# Shaping a minibinder against a KaiB domain-containing protein

The starting design is an 80-residue minibinder that meets its target, a KaiB domain-containing protein from Alphaproteobacteria, with two helices and a short strand. All structures and outcomes here are computer predictions, not measurements.

Target sequence: MIKPLDPPPTAQAPGLPKVPGQSKQPPIRLQFFVAYSAPSSRAAMATLESVMKTLEDRVELEVIDVIRSPERALEEGILVTPALIRLFPGPKRTLIGDLRSESALRRFLHDSPLQPER

Starting design: SDEKKKKLLKEIQELVERYYEEVEELQRRNNFGAYEYSEDDAGDDDDDDDDDAEILRKILKLEERFKGELLGKLKEILEE

Backbone model:
């Protein structure tokens, strides 16, 4: 016998939607592996920053310098820089190589089959 | 000894720097575009000799060599 206070399947909130509740959406989590001295990494950093300015979702970005922190790159299996890993939303995706295309970055960040039914 | 350990750690850092420099040069020389990778992707086993796939195979061989050399350096520290 389970009687949740809120029977709607989307949330336990009864009645009208609550605006403050929407601020609890989990952010997009990214890890960005770069070699700062490399021209391709610096170009990718500029492009990613430009794309992030237009994202409406919250983004948590961690930038990892593979020269200063090679153990971080080895732990994640980073073969190539620049490399951008999307940890959330799942599944984990990795984009490597020429990251100068804003459209490719947007597609990488947005093409996720989210399940809003929960 | 401490001096041997410091020299070995410096060699490891130089190995890491060389690896990523070689990868960067490989990508630049081959005009490698953006490539999305996920661990469960099934690659094309039909005519996957295009330029991007060949570059990725070269990078994977570099990575295996780098990991082998790194493991060898670490074993030297542990055995001595």
């Amino acid at each position: 016998m389970i009687k949740p206070l809120d029977p709607p399947p989307t949330a336990q909130a009864p009645g009208l939607p609550k605006v403050p509740g929407q601020s609890k959406q989990p952010p997009i989590r990214l890890q960005f592996f770069v070699a700062y001295s490399a021209p391709s990494s610096r170009a990718a950093m500029a492009t990613l920053e430009s794309v992030m300015k237009t994202l409406e979702d919250r983004v948590e970005l961690e930038v990892i310098d593979v020269i200063r922190s090679p153990e971080r790159a080895l732990e994640e299996g980073i073969l190539v820089t620049p490399a951008l890993i999307r940890l959330f939303p799942g599944p984990k995706r990795t984009l490597i190589g020429d990251l100068r295309s804003e459209s490719a970055l947007r597609r990488f960040l947005h093409d996720s089959p989210l399940q809003p039914e929960r | 000894s401490d001096e041997k350990k410091k020299k070995l750690l410096k060699e490891i850092q130089e190995l890491v720097e060389r690896y990523y420099e070689e990868v960067e040069e490989l990508q630049r020389r081959n005009n490698f575009g953006a490539y999305e990778y996920s661990e469960d992707d099934a690659g094309d086993d039909d005519d996957d000799d295009d330029d991007d796939a060949e570059i990725l195979r070269k990078i994977l061989k570099l990575e295996e060599r780098f990991k082998g050399e790194l493991l060898g350096k670490l074993k030297e520290i542990l055995e001595e």

Binder helix 1 runs past target Val66, Ile67 and Pro70, and joins helix 2 around the target loop bearing Leu79 and Val80. The binder strand pairs with target Thr94 and Ile96 through backbone hydrogen bonds. Each mutant is built on, and compared with, the best design so far, called the parent.

## Helix 1 and the target loops

With E17L, the predicted grip on the target is about unchanged. Glutamate and leucine both rest against target Ile67, suggesting that glutamate's carbon stem already serves this contact. The parent stays.

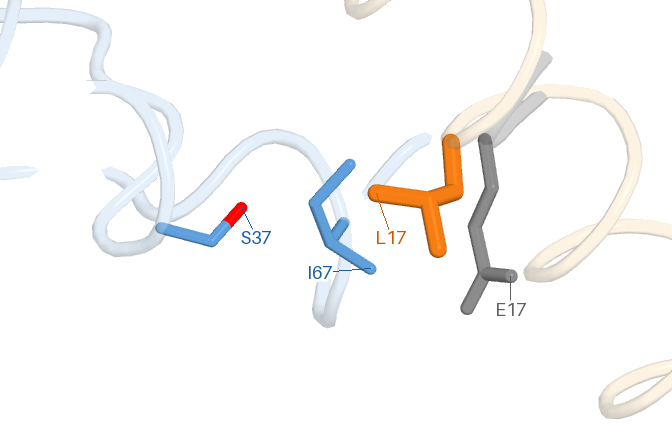
E17L beside target Ser37 and Ile67, with the old side chain gray, the new one orange and target residues blue. Throughout, dashed lines are the polar contacts of just the one model drawn; the description keeps to bonds found in a majority of the models.

E24Y, when evaluated, hurts predicted binding. Binder Glu24 hydrogen-bonds to the side chain and backbone of target Ser40, an arrangement that a bulky tyrosine probably cannot reproduce. The mutant cannot be placed reliably on the target and is dropped.

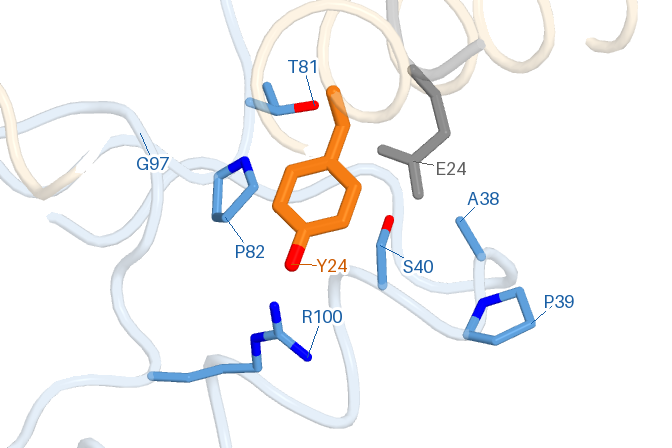
E24Y near target Ala38, Pro39 and Ser40.

Against the parent, the mutant combining Y20E, E36G, L60F and K67R ranks lower for predicted binding and is discarded. It gives up a tyrosine lying against target Val66 and Thr81, a salt bridge to target Arg93 and a leucine touching target Leu79. Its binding geometry is uncertain, and no single edit can be blamed.

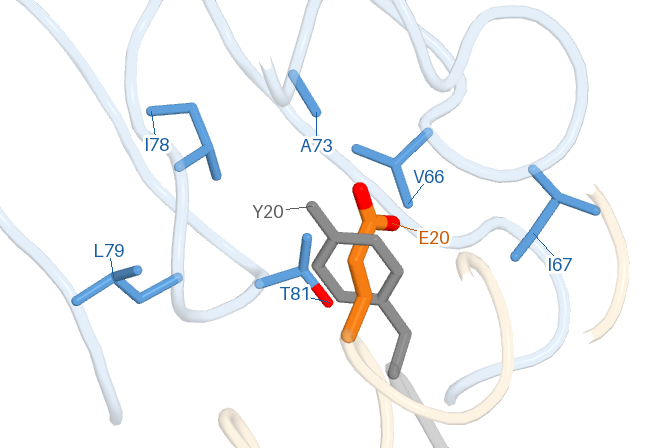
Y20E overlaid on the parent's pose, near target Val66, Ile78 and Thr81.

Q13R with Y20N is predicted to improve binding, and both are carried forward. Binder Arg13 reaches target Ile67, where glutamine had no lasting contact. Binder Asn20 trades tyrosine's packing and its bond to the target Ile78 backbone for a hydrogen bond to target Thr81. A small polar group may suit this spot, but other contacts shift too, and neither edit is tested alone.

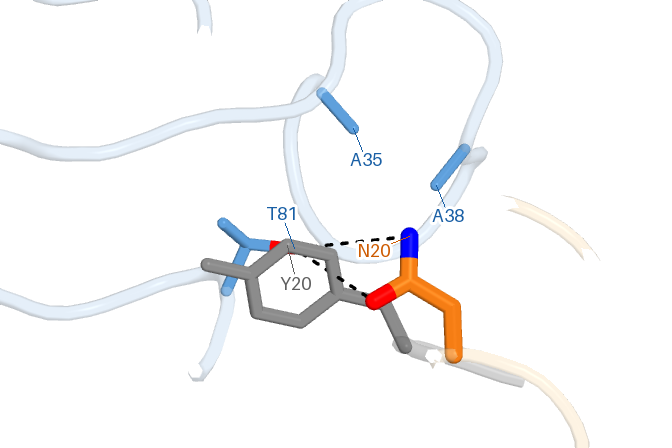
Y20N near target Ala35, Ala38 and Thr81, with the old binder overlaid on the new pose.

## Around target Leu79 and Val80

E63Q tightens the modelled grip and enters the parent. On helix 2, binder Glu63 already hydrogen-bonds to the backbone of target Leu79 and Val80; glutamine keeps those bonds and adds one to target Gly77. An amide can donate as well as accept hydrogen bonds, which likely suits exposed backbone better than a carboxylate does.

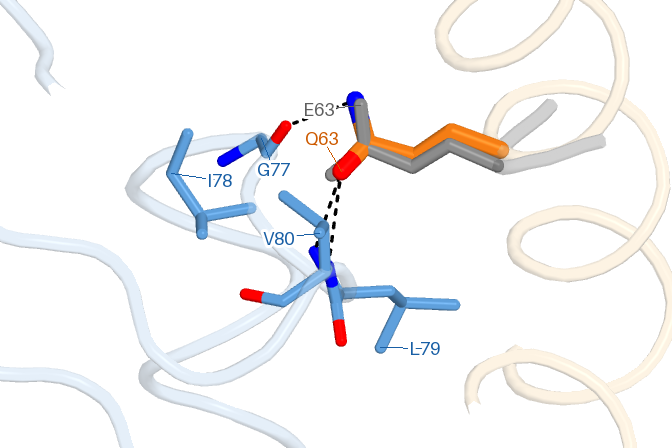
E63Q beside target Gly77, Ile78, Leu79 and Val80.

Y19F helps computed binding and is kept. Either ring on helix 1 lies against target Leu79 and Val80, so the contacts do not explain the gain. Losing the hydroxyl may spare the cost of holding a polar group against nonpolar side chains.

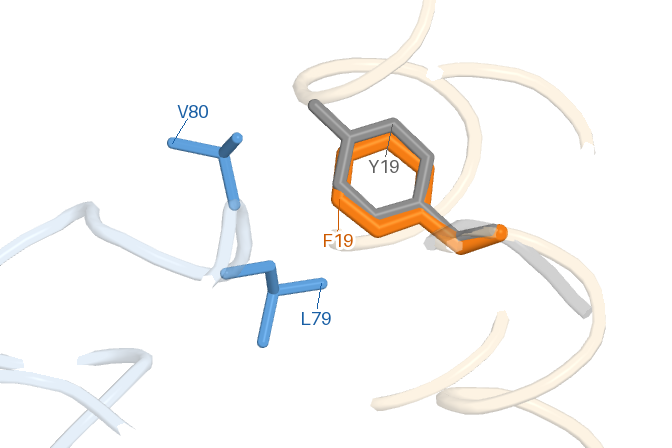
Y19F beside target Leu79 and Val80.

## Along the target strand

The Q27N mutant ranks below the parent for predicted binding, so glutamine stays. Both amides only graze target Gly97 from helix 1, leaving no clear reason why the shorter one fares worse.

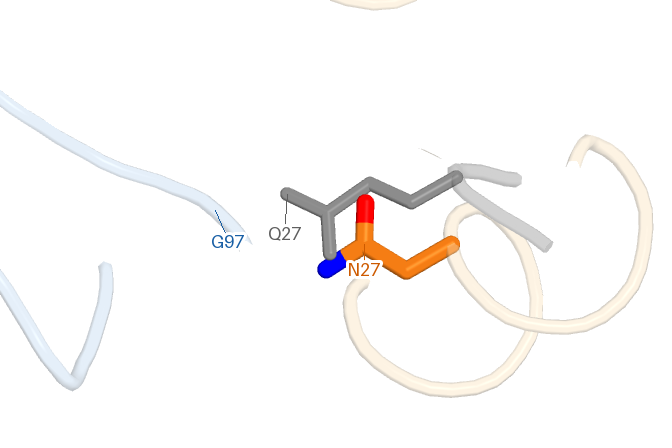
Q27N near target Gly97.

Y37L is expected to impair binding and is set aside. Leucine retains the backbone bond to target Thr94 and the packing against target Thr94 and Ile96. Nearby, however, binder Glu36 loses target Phe108, while binder Ser38 and Asp41 lose target Arg93. The broad tyrosine ring may help seat this whole segment.

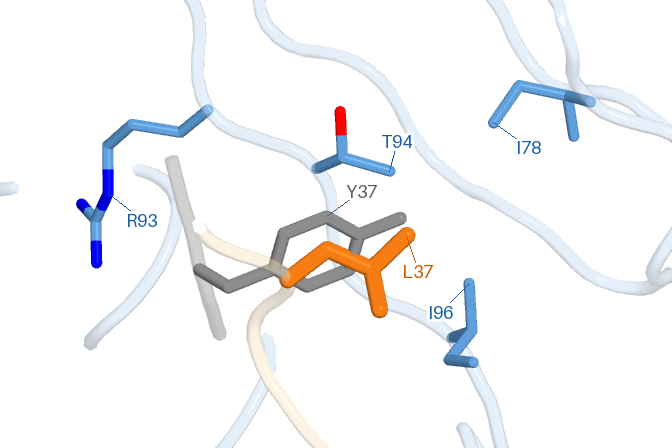
Y37L with target Ile78, Arg93, Thr94 and Ile96.

With V16A and Y35F together, the predicted grip loosens, and neither is kept. On helix 1, binder Val16 nestles against target Val66 and Ile67, whereas alanine hardly reaches the latter. Binder residue 35 keeps its backbone bond to target Ile96. Lost nonpolar packing is a plausible cause, although the edits cannot be separated.

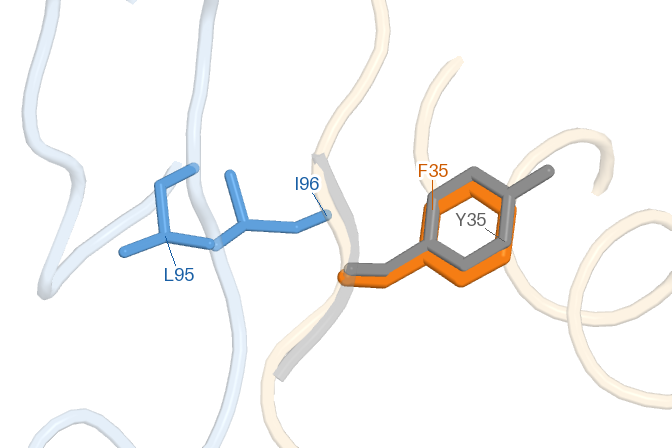
Y35F beside target Leu95 and Ile96.

On evaluation, A34L hurts predicted binding severely and is dropped. Binder Ala34, in the loop before the strand, lightly touches target Leu95, Ile96, Asp98 and Ala104. Leucine settles against target Leu95, while binder Ser38 and Asp41 again lose target Arg93. The space may be too tight to take a larger side chain without disturbing the strand.

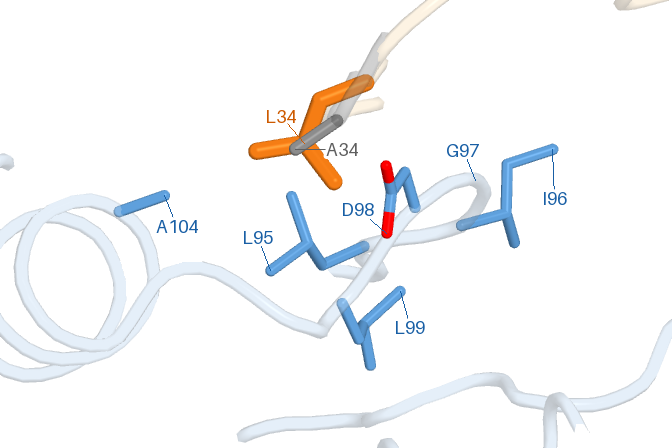
A34L among target Leu95, Ile96, Asp98 and Ala104.

## The target helix and its neighbouring loops

Compared with the parent, L74F ranks about equally for predicted binding and is not adopted here. On helix 2, binder Leu74 touches target Pro70 and Glu71; phenylalanine also reaches the target's own Leu74. Binder Leu70 meanwhile loses target Pro70, perhaps cancelling the benefit.

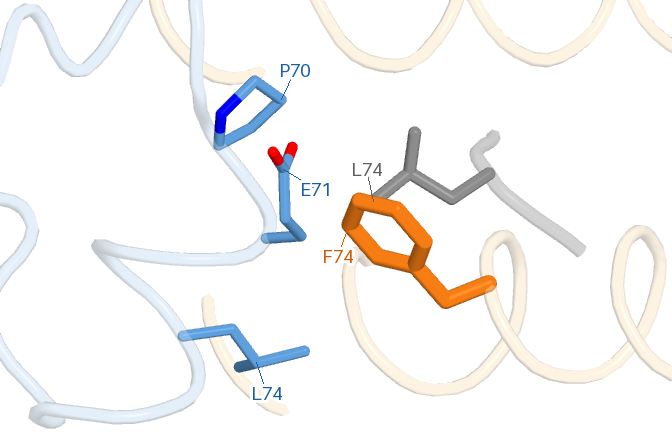
L74F beside target Pro70, Glu71 and Leu74.

K67E with L74Q is expected to impair binding, so the parent stands. Binder Glu67 keeps lysine's contacts with target Leu74 and Leu79 but loses target Gly77, and binder Gln74 merely brushes the helix where leucine was seated. Both edits reduce nonpolar surface, and either could be responsible.

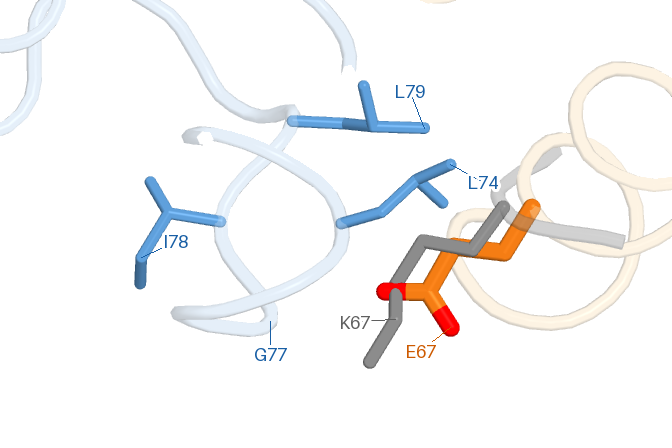
K67E near target Leu74, Gly77 and Leu79.

The combination of V16I, E54K, F66L and L71R tightens the computed grip and becomes the parent. Binder Ile16 brings a larger side chain to the same target Val66 and Ile67, and binder Leu66 fits against target Leu79, which phenylalanine only skimmed. Binder Arg71 touches target Leu74 as leucine did, while binder residue 54 has no steady contact in either form. Binder Lys67 also gains a hydrogen bond to the target Gly77 backbone. Better packing is plausible, but the credit belongs to the set.

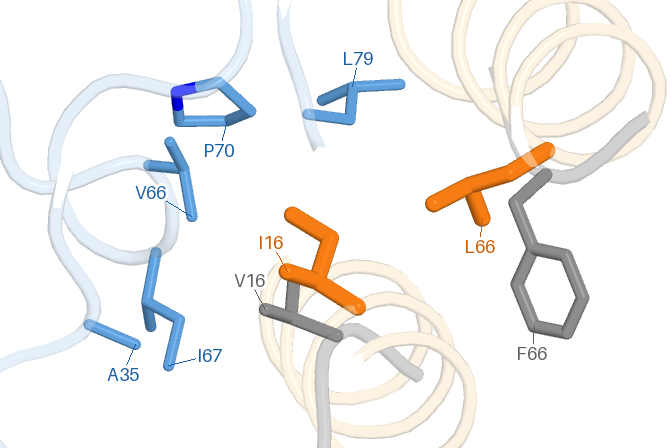
V16I and F66L with target Val66, Ile67, Pro70 and Leu79.

## Aromatic positions across the interface

Y35S hurts modelled binding and is not kept. Serine preserves the backbone bond to target Ile96, but binder Gly33 loses its own to target Asp98. Aromatic residues favor extended backbones, so tyrosine may steady the strand and the adjoining loop.

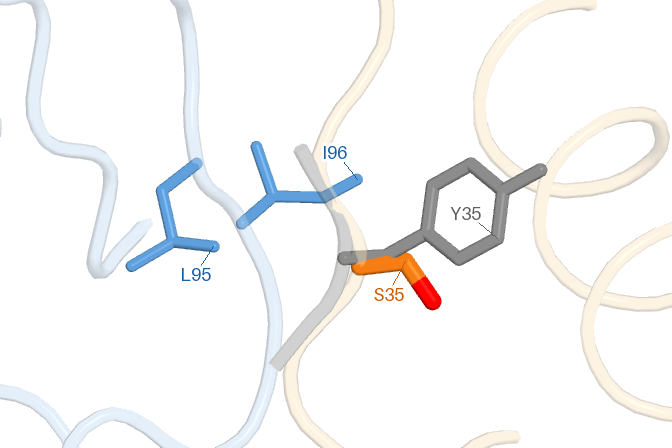
Y35S beside target Leu95 and Ile96.

Tried on the current parent, L74F ranks higher for predicted binding and is carried forward. Leucine and phenylalanine now both touch target Pro70, Glu71 and Leu74, so no new partner explains the gain. The intervening edits, including nearby L71R, may have changed how the ring fits.

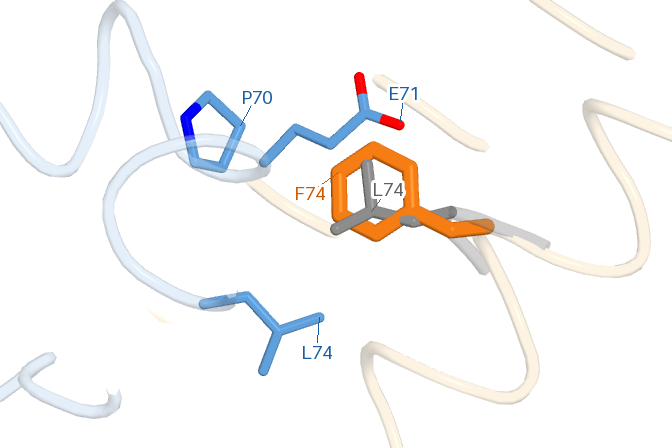
L74F with target Pro70, Glu71 and Leu74.

F19E is predicted to weaken binding, and phenylalanine stays. Its ring covers target Leu79 and Val80, whereas glutamate finds no stable partner. Binder Val23 and Gln63 pick up packing against target Val80, but this apparently cannot make up for replacing a nonpolar ring with a charge.

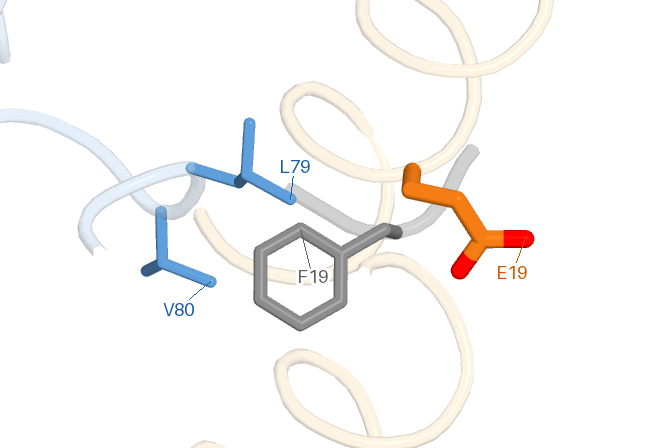
F19E beside target Leu79 and Val80.

## What the target wants from a binder

The best design carries Q13R, V16I, Y19F, Y20N, E54K, E63Q, F66L, L71R and L74F. Its predicted binding is far better than the starting design's, and its interface is modelled with confidence.

Final design: SDEKKKKLLKEIRELIERFNEEVEELQRRNNFGAYEYSEDDAGDDDDDDDDDAKILRKILKLQERLKGELRGKFKEILEE

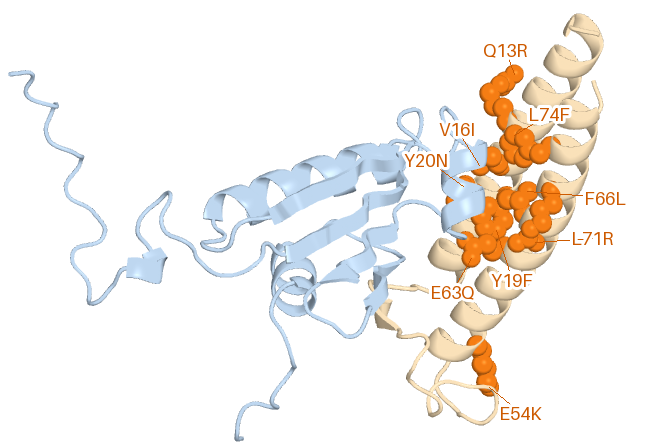
The final complex, with the target pale blue, the binder pale orange and side chains that differ from the start as orange spheres.

Around target Leu79 and Val80, the predictions favor nonpolar cover from binder Phe19 and Leu66, together with neutral amides, binder Asn20 and Gln63, that hydrogen-bond to the loop's backbone. They favor sizeable nonpolar side chains nearby: binder Ile16 against target Val66 and Ile67 and, depending on its neighbours, binder Phe74 against the target helix. Support for binder Ile16, Asn20 and Leu66 comes only from combined edits.

Along the target strand, the predictions favor intact backbone pairing, with a small binder Ala34 and aromatic Tyr35 and Tyr37. Binder Glu24, which bonds to target Ser40, is also worth preserving. The binder changes to avoid are bulk at positions 24 and 34, a negative charge at 19, and smaller side chains at 27, 35 and 37.